# Mutations in a minibinder modelled against the ferric uptake regulation protein

## The starting design

The starting design was a helical minibinder of 82 residues, modelled with its third and fourth helices lying against the ferric uptake regulation protein, a bacterial regulator of iron homeostasis. All structures and effects on binding described here were predicted by computation, not measured.

Target sequence: MKIDEAIQVLKDKGYKYTDKRRDMVTILKDEDKYLSAKQIQLAMNDKYPGISFDTVYRNLHTFNELHIVETTEWAGEKKFRLACTNHHHHHFICESCGDTKVIEHCPMAVFQEEIPDVEIRSHKIELYGLCEKCK

Starting binder sequence: NAARIRFYRQLIAILRREELSAEEKKAAVRRLARRAERQEDFAGKPQFLDHLEELMDDVMQPNFDPRKEIRFIEAFIRYLQQ

Here is the predicted structure of the unmutated complex.
Amino acid sequence: MKIDEAIQVLKDKGYKYTDKRRDMVTILKDEDKYLSAKQIQLAMNDKYPGISFDTVYRNLHTFNELHIVETTEWAGEKKFRLACTNHHHHHFICESCGDTKVIEHCPMAVFQEEIPDVEIRSHKIELYGLCEKCK
Amino acid sequence: NAARIRFYRQLIAILRREELSAEEKKAAVRRLARRAERQEDFAGKPQFLDHLEELMDDVMQPNFDPRKEIRFIEAFIRYLQQ
């Protein structure tokens, strides 16, 4: 998702434009990986010294409700990344540094063949391990 | 975290009051936020005061849904208690 597209989604849903919201989306776009709310707070602190965790977490929740961000939960901690515009991809997530890699092939046709009598309505496939830098 | 959790529980209590109209809830949330601004626990914490201002902006929007907000706040309180 482009930064301006995300800002337009917020405006269309009646949310006030703020520099903080744009800068949060920018961080998510530039990092292009799953980040914790605390990592995003730290990145925001350069421009917004002492920014409240409550502010960051609330805005990330809003972004998730509006499908601007995707979430995953890893080691008991919720992580956030900017949503992709394509729905047919999955992620590898480095457990050490949070680096993400997009997996574009969807294996669901194979899985559906193994359980042919069910209707699969949704799925989430994530791979966890160590990236090339952390292995 | 005790003072912030108290604030959020008070906020939930207002949002859960089905006998209040949407406008009555908005007025009550505004009063809660103004009271919090004067509280000793928050008076020297401009970051939390800035958070309250953003929260009030969102609550005042026509599309504000108290039920979604309650679910978020309950999850956030659990996070704060870890």
């Amino acid at each position: 998702m482009k930064i301006d597209e995300a800002i337009q989604v917020l405006k269309d849903k009646g949310y006030k434009y703020t520099d903080k919201r744009r800068d949060m989306v920018t961080i998510l776009k530039d990092e292009d990986k799953y980040l914790s709310a605390k990592q995003i707070q730290l990145a925001m602190n350069d421009k917004y010294p002492g920014i409240s965790f409550d502010t960051v977490y609330r805005n990330l929740h809003t972004f998730n409700e509006l499908h601007i961000v995707e979430t995953t939960e890893w080691a008991g901690e919720k992580k956030f990344r900017l949503a992709c515009t394509n729905h047919h991809h999955h992620h590898f997530i480095c457990e050490s540094c949070g680096d993400t890699k997009v997996i574009e092939h969807c294996p669901m046709a194979v899985f559906q063949e193994e359980i042919p009598d069910v209707e699969i309505r949704s799925h989430k496939i994530e791979l966890y391990g160590l990236c090339e830098k952390c292995k | 975290n005790a003072a912030r959790i108290r604030f959020y529980r008070q906020l939930i209590a207002i949002l859960r009051r089905e006998e209040l109209s949407a406008e009555e809830k908005k007025a009550a949330v505004r009063r809660l936020a103004r009271r919090a601004e004067r509280q000793e626990d928050f008076a020297g914490k401009p970051q939390f005061l800035d958070h309250l201002e953003e929260l009030m902006d969102d609550v005042m929007q026509p599309n504000f849904d108290p039920r979604k907000e309650i679910r978020f706040i309950e999850a956030f309180i659990r996070y704060l208690q870890q």

Binder helix 3 presented a row of acidic side chains to basic residues of the target. Its Asp50 and Glu54 formed salt bridges with target Lys20, its Asp57 with target Lys16, and its Asp58 with target Arg21 and Arg58. On helix 4, binder Glu69 also paired with target Arg58, while binder Phe72, Phe76 and Tyr79 covered a helical stretch from target Phe53 to His61. From helix 1, binder Arg4 and Tyr8 reached target Asp54.

Each trial mutated the current lead, meaning the best binder found so far, and was compared with it.

## Trial 1: aspartate in place of Glu54 and Phe72

With aspartate in place of both Glu54 and Phe72, the modelled interface deteriorated. Binder Glu54 had paired with target Lys20 and hydrogen-bonded to target Asn59, while binder Phe72 had rested against target Tyr57, Arg58 and His61. The variant could not be placed reliably on the target. Shortening one acid and exchanging an aromatic ring for a charge were both plausible costs, but their effects were not separated.

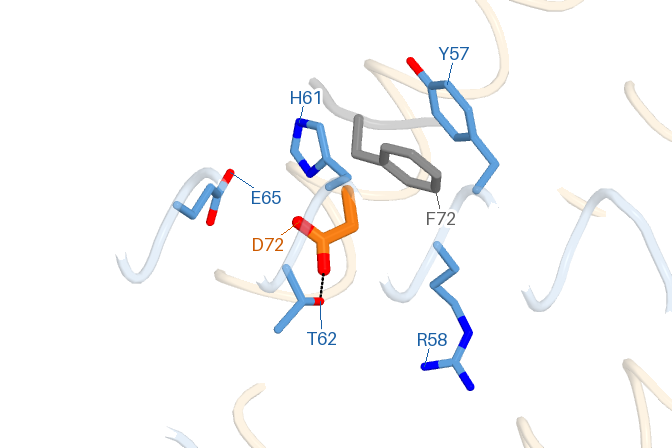
Aspartate (orange) in place of binder Phe72 (gray), with target Tyr57, Arg58, His61, Thr62 and Glu65 in blue. Each close-up shows one of several predicted models, with close polar atoms joined by dashes; the text counts only contacts that most of the models share.

## Trial 2: asparagine in place of Arg4, valine in place of Leu55

Asparagine in place of Arg4, together with valine in place of Leu55, left the modelled interface about as good as before. The salt bridge from binder Arg4 to target Asp54 dwindled to a marginal contact, and valine on helix 3 lay against target Arg58 as leucine had. That salt bridge therefore appeared dispensable, at least in this combination. The starting design remained the current lead.

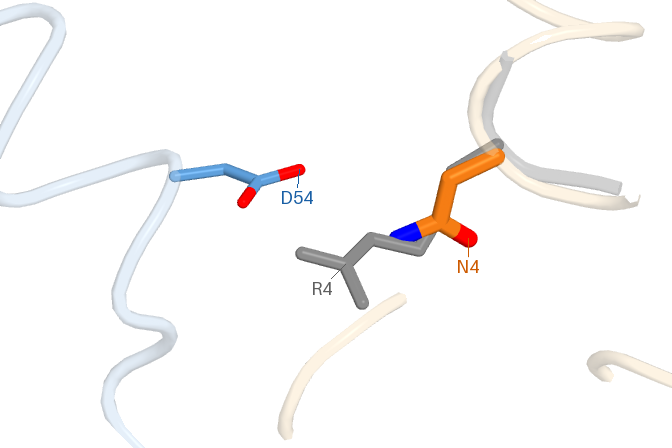
Asparagine in place of binder Arg4, with target Asp54.

## Trial 3: arginine in place of Tyr8

Arginine in place of Tyr8 was strongly disfavored by the calculation. The tyrosine, on helix 1, had hydrogen-bonded to target Asp54, and no dependable arrangement of the complex emerged after the mutation. Although arginine can pair with aspartate, complementary charge was apparently no substitute for the shape or rigidity of tyrosine.

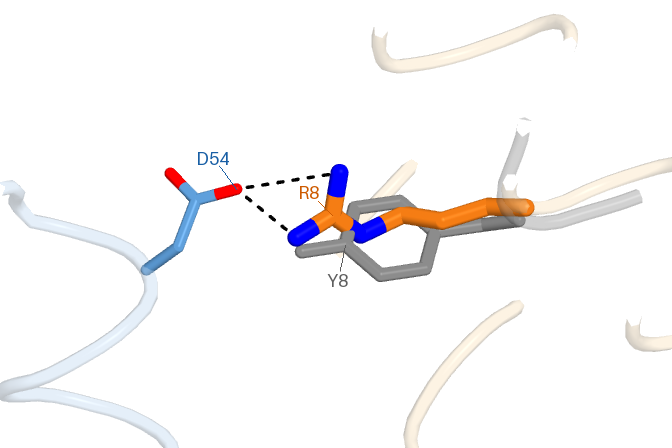
Arginine in place of binder Tyr8, with target Asp54.

## Trial 4: alanine in place of His51

With alanine in place of His51, the modelled interface improved. Alanine on helix 3 touched target Asp54 as histidine had, and the gains appeared next door: binder Asp50 now lay against target Ile51 and hydrogen-bonded to the side chain and backbone of target Ser52. The smaller residue may have let this part of the helix settle against the target loop. This variant became the current lead.

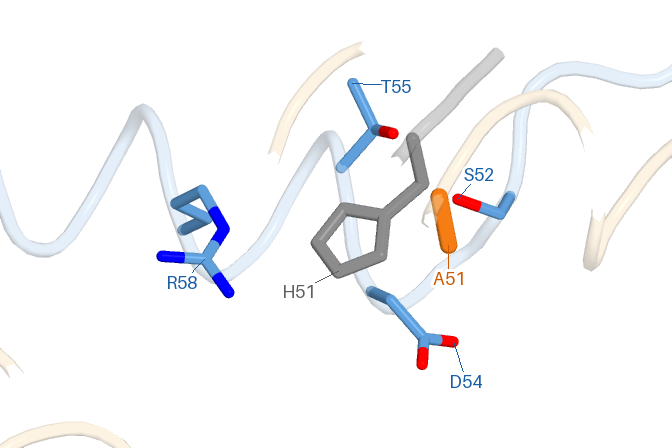
Alanine in place of binder His51, with target Ser52, Asp54, Thr55 and Arg58.

## Trial 5: arginine in place of Glu54, serine in place of Asp58

Combining arginine in place of Glu54 with serine in place of Asp58 made the modelled interface deteriorate sharply. In the current lead, binder Glu54 paired with target Lys20 and touched target Thr55, and binder Asp58 bridged target Arg21 and Arg58. The variant had no reliable placement. Reversing one negative charge and removing another probably spoiled the match to this basic patch, though neither mutation could be blamed individually.

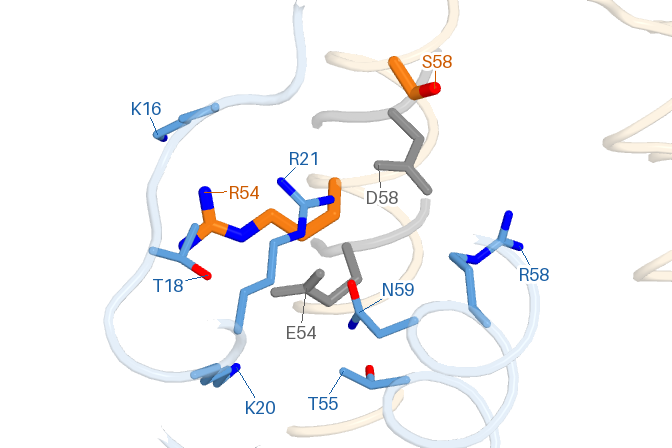
Arginine in place of binder Glu54 and serine in place of binder Asp58, superimposed on the earlier design's pose, with target residues including Lys20, Arg21, Thr55 and Arg58.

## Trial 6: glycine in place of Leu55

The calculation disfavored glycine in place of Leu55. Leucine had lain against target Arg58, which glycine scarcely reached, and binder Asp50 lost its contacts with target Ile51 and Ser52. A new hydrogen bond from binder Gln61 to the backbone of target Gly14 and a salt bridge from binder Lys68 to target Glu65 did not compensate. Since valine had been tolerated here, the likely costs were the missing nonpolar side chain and glycine's tendency to loosen a helix.

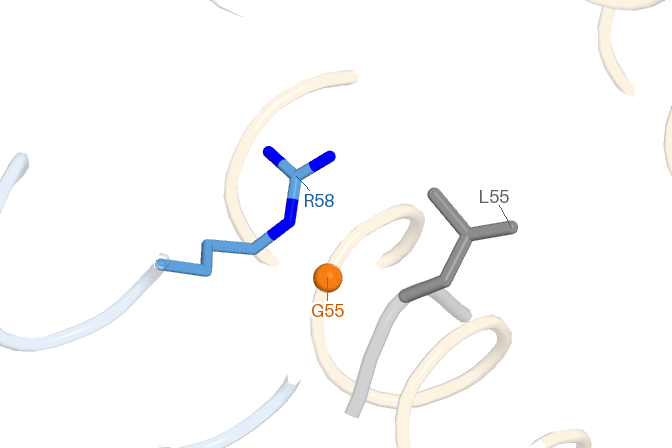
Glycine in place of binder Leu55, with target Arg58.

## Trial 7: serine in place of Asp50 and Glu54

When serine was put in place of both Asp50 and Glu54, the modelled interface deteriorated. Both serines still contacted target Thr55, but the salt bridges to target Lys20 disappeared, as did the contacts of binder position 50 with target Ile51 and Ser52. The binder loop gained contacts with target Gly14 and Tyr15. Short, neutral side chains seemed unable to replace the reach and charge of this acidic pair on helix 3.

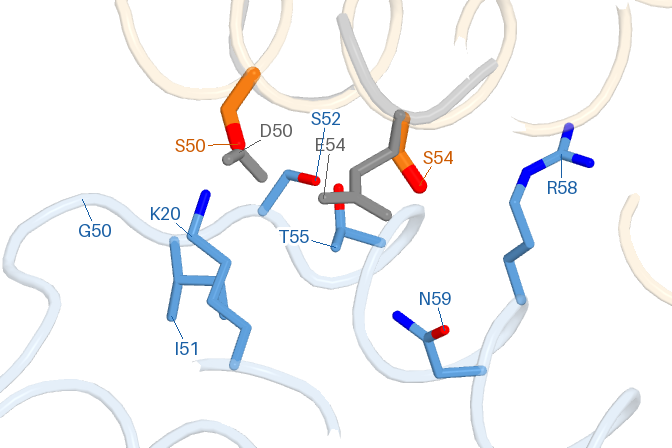
Serine in place of binder Asp50 and Glu54, with target residues including Lys20, Ile51, Ser52 and Thr55.

## Trial 8: arginine in place of Lys68

Arginine in place of Lys68 was favored by the calculation. The lysine, on helix 4, had only grazed target Glu65, whereas arginine lay against target Tyr15 and hydrogen-bonded to it. Binder Asn63 also gained contact with target Gly14. The charge was unchanged, so the benefit plausibly came from the flat guanidinium group, which suits an aromatic neighbor and donates hydrogen bonds. The mutation joined Ala51 in the current lead.

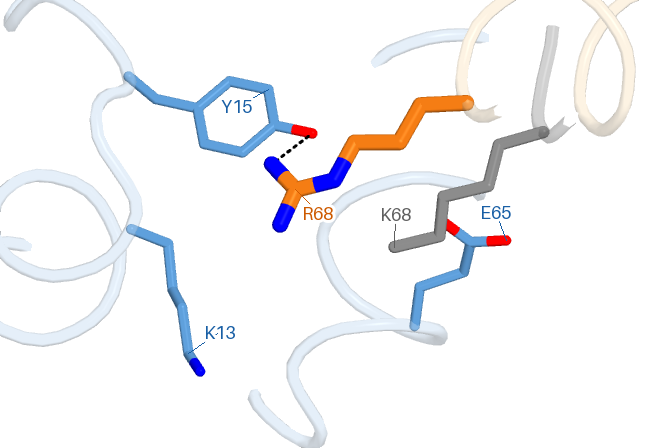
Arginine in place of binder Lys68, with target Lys13, Tyr15 and Glu65.

## Trial 9: histidine in place of Ala51, methionine in place of Phe76

Histidine in place of Ala51, a reversion, was combined with methionine in place of Phe76, and the modelled interface improved. Histidine touched target Arg58 as well as Asp54. Methionine on helix 4 kept the contacts with target Phe53 and Tyr57 but no longer met target Asp54. Elsewhere, binder Glu54 gained a salt bridge to target Arg58, and binder Phe48 and Asp57 settled against target Asp54 and Lys16, respectively. Binder Asp50 lost its links to target Lys20, Ile51 and the Ser52 backbone.

Flexible methionine may have allowed a seating that accommodated histidine better than before, but neither mutation was isolated in this background. Both were carried forward with Arg68.

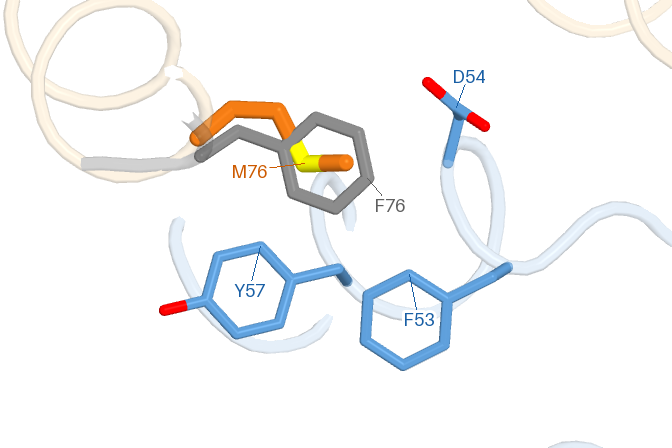
Methionine in place of binder Phe76, with target Phe53, Asp54 and Tyr57.

## Trial 10: glutamine in place of Tyr8, serine in place of Ile73

Glutamine in place of Tyr8 with serine in place of Ile73 was heavily disfavored. Binder Tyr8 had hydrogen-bonded to target Asp54, while Ile73 on binder helix 4 had made no persistent contact with the target. The variant's position was too uncertain to assign new contacts. Trial 3 cast suspicion on the loss of tyrosine, although this pair alone could not establish the cause.

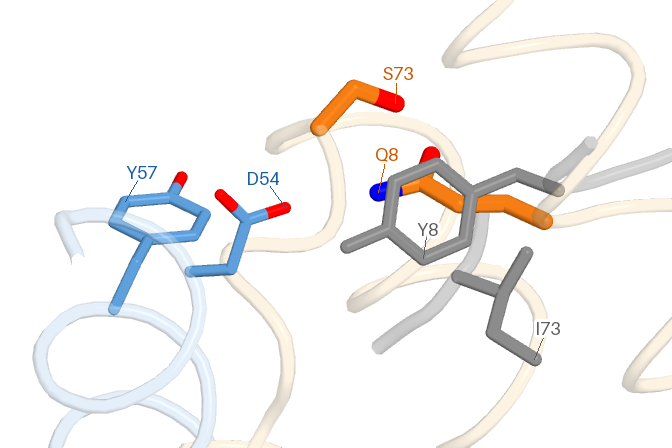
Glutamine in place of binder Tyr8 and serine in place of binder Ile73, superimposed on the earlier design's pose, with target Asp54 and Tyr57.

## Trial 11: glutamine in place of Asp58, aspartate in place of Phe72

With glutamine in place of Asp58 and aspartate in place of Phe72, the modelled interface deteriorated severely. Binder Asp58 had bridged target Arg21 and Arg58, touched target Tyr15 and hydrogen-bonded to the backbone of target Lys16. Binder Phe72 had covered target Tyr57, Arg58 and His61. No trustworthy complex was obtained for the variant. Neutral glutamine cannot form salt bridges, and aspartate at position 72 may have been costly to shield from water, so either mutation could have contributed.

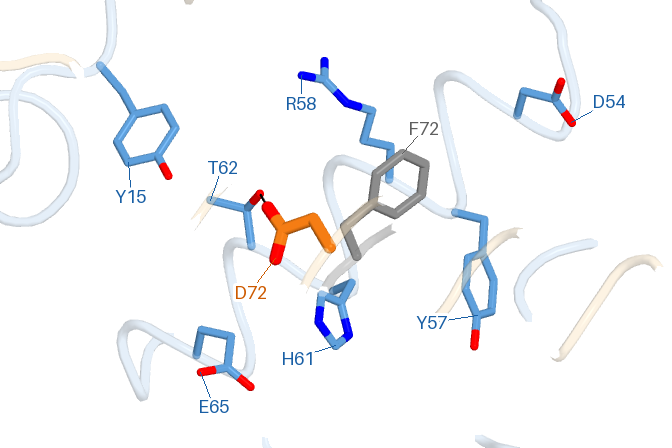
Aspartate in place of binder Phe72, with target residues including Tyr57, Arg58, His61 and Glu65.

## Trial 12: asparagine in place of Glu69

The calculation strongly disfavored asparagine in place of Glu69. The glutamate, on helix 4, had lain along target Arg58 and formed a salt bridge with it, whereas asparagine offered only a hydrogen bond. Binder Asp57, Asp58 and Gln61 also lost contacts with target Lys16. This single mutation suggested that the charge, the length or both mattered here, perhaps also for holding the neighboring interface in position.

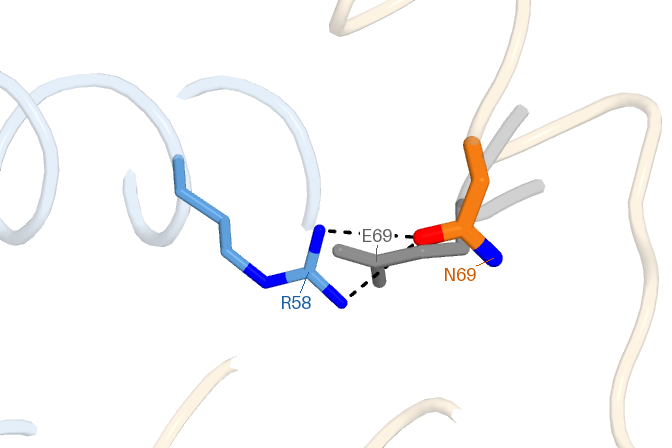
Asparagine in place of binder Glu69, with target Arg58.

## Trial 13: alanine in place of Phe72, serine in place of Ile73

Alanine in place of Phe72 with serine in place of Ile73 was neither favored nor disfavored. Alanine retained contact with target His61 but not Tyr57 or Arg58, and serine, like isoleucine, made no lasting target contact. Binder Arg68 and Arg71 gained contacts with target Glu65, and binder Ala75 with target His61, while binder Gln61 and Glu69 lost some packing. The gains may have offset the missing ring, which implied that any harm from aspartate at position 72 reflected its polarity more than its size. The current lead was retained.

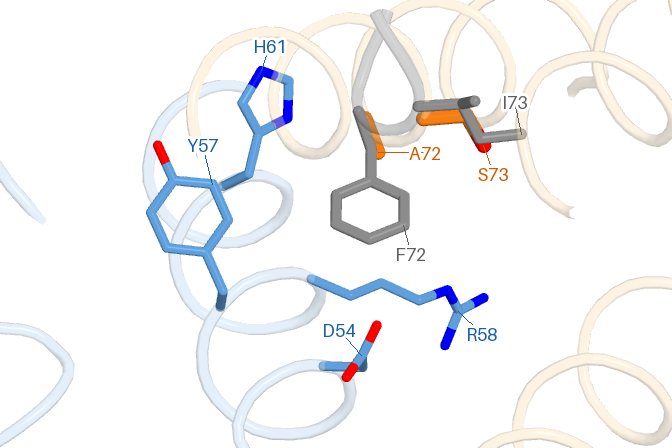
Alanine in place of binder Phe72 and serine in place of binder Ile73, with target Asp54, Tyr57, Arg58 and His61.

## Trial 14: aspartate in place of Phe48

Aspartate in place of Phe48 made no appreciable difference to the calculation. The ring on helix 3 had rested against target Asp54, whereas aspartate only brushed target Ser52 and Asp54. New hydrogen bonds from binder Asp50 to target Ser52 and Thr55, and contact between binder Met76 and target Asp54, may have balanced the loss. The mutation was not carried forward.

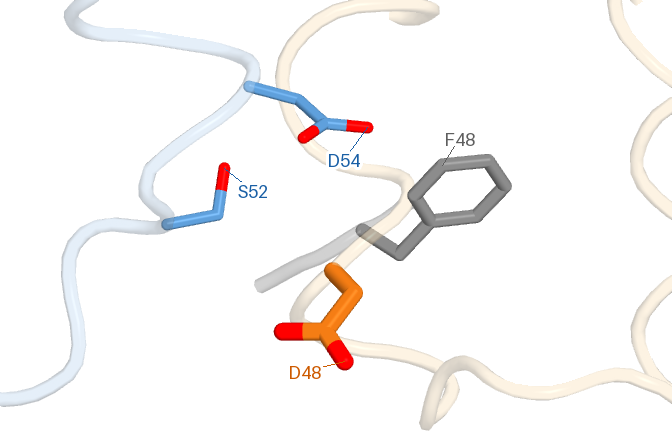
Aspartate in place of binder Phe48, with target Ser52 and Asp54.

## Trial 15: methionine in place of Gln61, phenylalanine in place of Pro62

Methionine in place of Gln61 and phenylalanine in place of Pro62, both in a binder loop, made the modelled interface deteriorate. Glutamine had touched target Gly14 and Lys16, and methionine touched target Gly14 and Tyr15. Neither residue at position 62 engaged the target consistently. Despite some new contacts elsewhere, binder Glu54 lost its salt bridge to target Arg58, and binder Asp58 and Asn63 lost hydrogen bonds to the backbone of target Lys16 and Asp12, respectively. Removing proline might have reshaped the loop, but the two mutations were not tested separately.

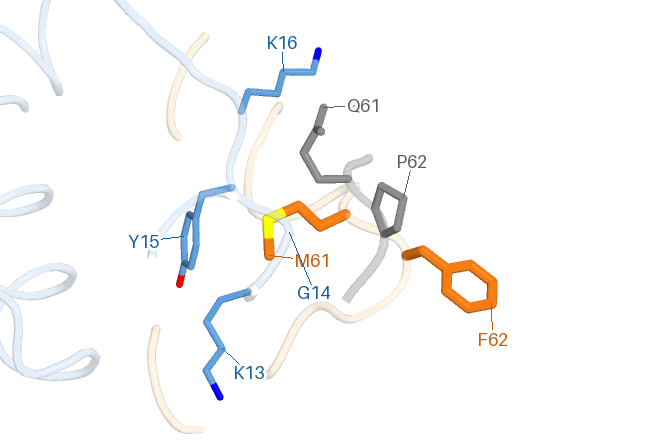
Methionine in place of binder Gln61 and phenylalanine in place of binder Pro62, with target Lys13, Gly14, Tyr15 and Lys16.

## Trial 16: glutamine in place of Tyr8

On its own, glutamine in place of Tyr8 was strongly disfavored by the calculation. Glutamine preserved the hydrogen bond to target Asp54, and the only loss elsewhere was the packing of binder Glu69 against target Arg58. These contacts did not explain so large an effect, though the tyrosine ring may have helped to brace the binder's helices. Together with trial 13, the result pointed to position 8 as the main liability in trial 10.

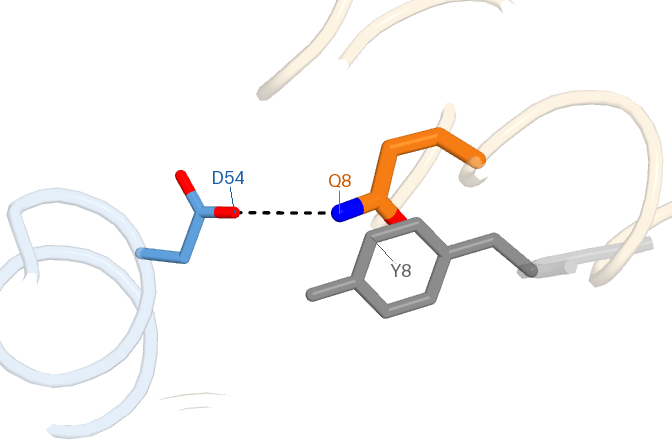
Glutamine in place of binder Tyr8, with target Asp54.

## The final design

The best design overall came from trial 9. The calculation favored it greatly over the start and predicted its interface with confidence. Because His51 had been restored, it differed only by arginine in place of Lys68 and methionine in place of Phe76.

Final binder sequence: NAARIRFYRQLIAILRREELSAEEKKAAVRRLARRAERQEDFAGKPQFLDHLEELMDDVMQPNFDPRREIRFIEAMIRYLQQ

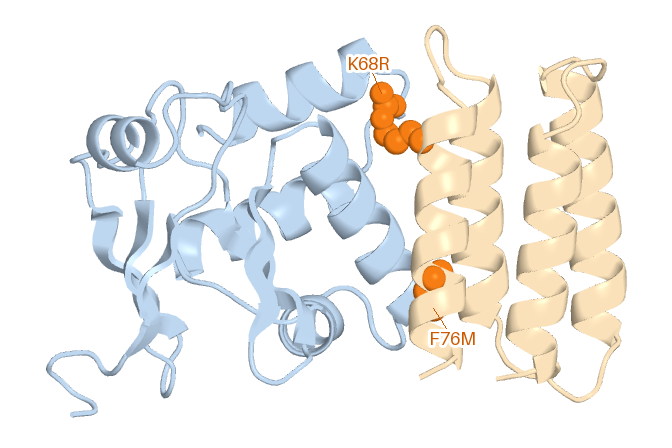
The whole final complex, with the target in pale blue, the binder in pale orange and the side chains that differ from the start as orange spheres.

## What the target wants from a binder

The predictions favored acidic side chains facing the basic patch around target Arg21 and Arg58. The evidence was clearest for binder Glu69, while that for binder Asp50, Glu54 and Asp58 came from paired mutations. They also favored tyrosine at binder position 8, facing target Asp54, and arginine at binder position 68, against target Tyr15. Methionine at binder position 76, beside target Phe53 and Tyr57, was favored in combination with binder His51. Binder position 55 suited a nonpolar side chain such as leucine or valine, and binder positions 4, 48, 72 and 73 each tolerated a smaller residue.

The calculations argued against replacing binder Tyr8 with arginine or glutamine, neutralizing or reversing the binder's interface acids, and putting glycine at position 55. They also disfavored both combinations containing aspartate at binder position 72, and the joint replacement of binder Gln61 and Pro62 with large hydrophobic residues.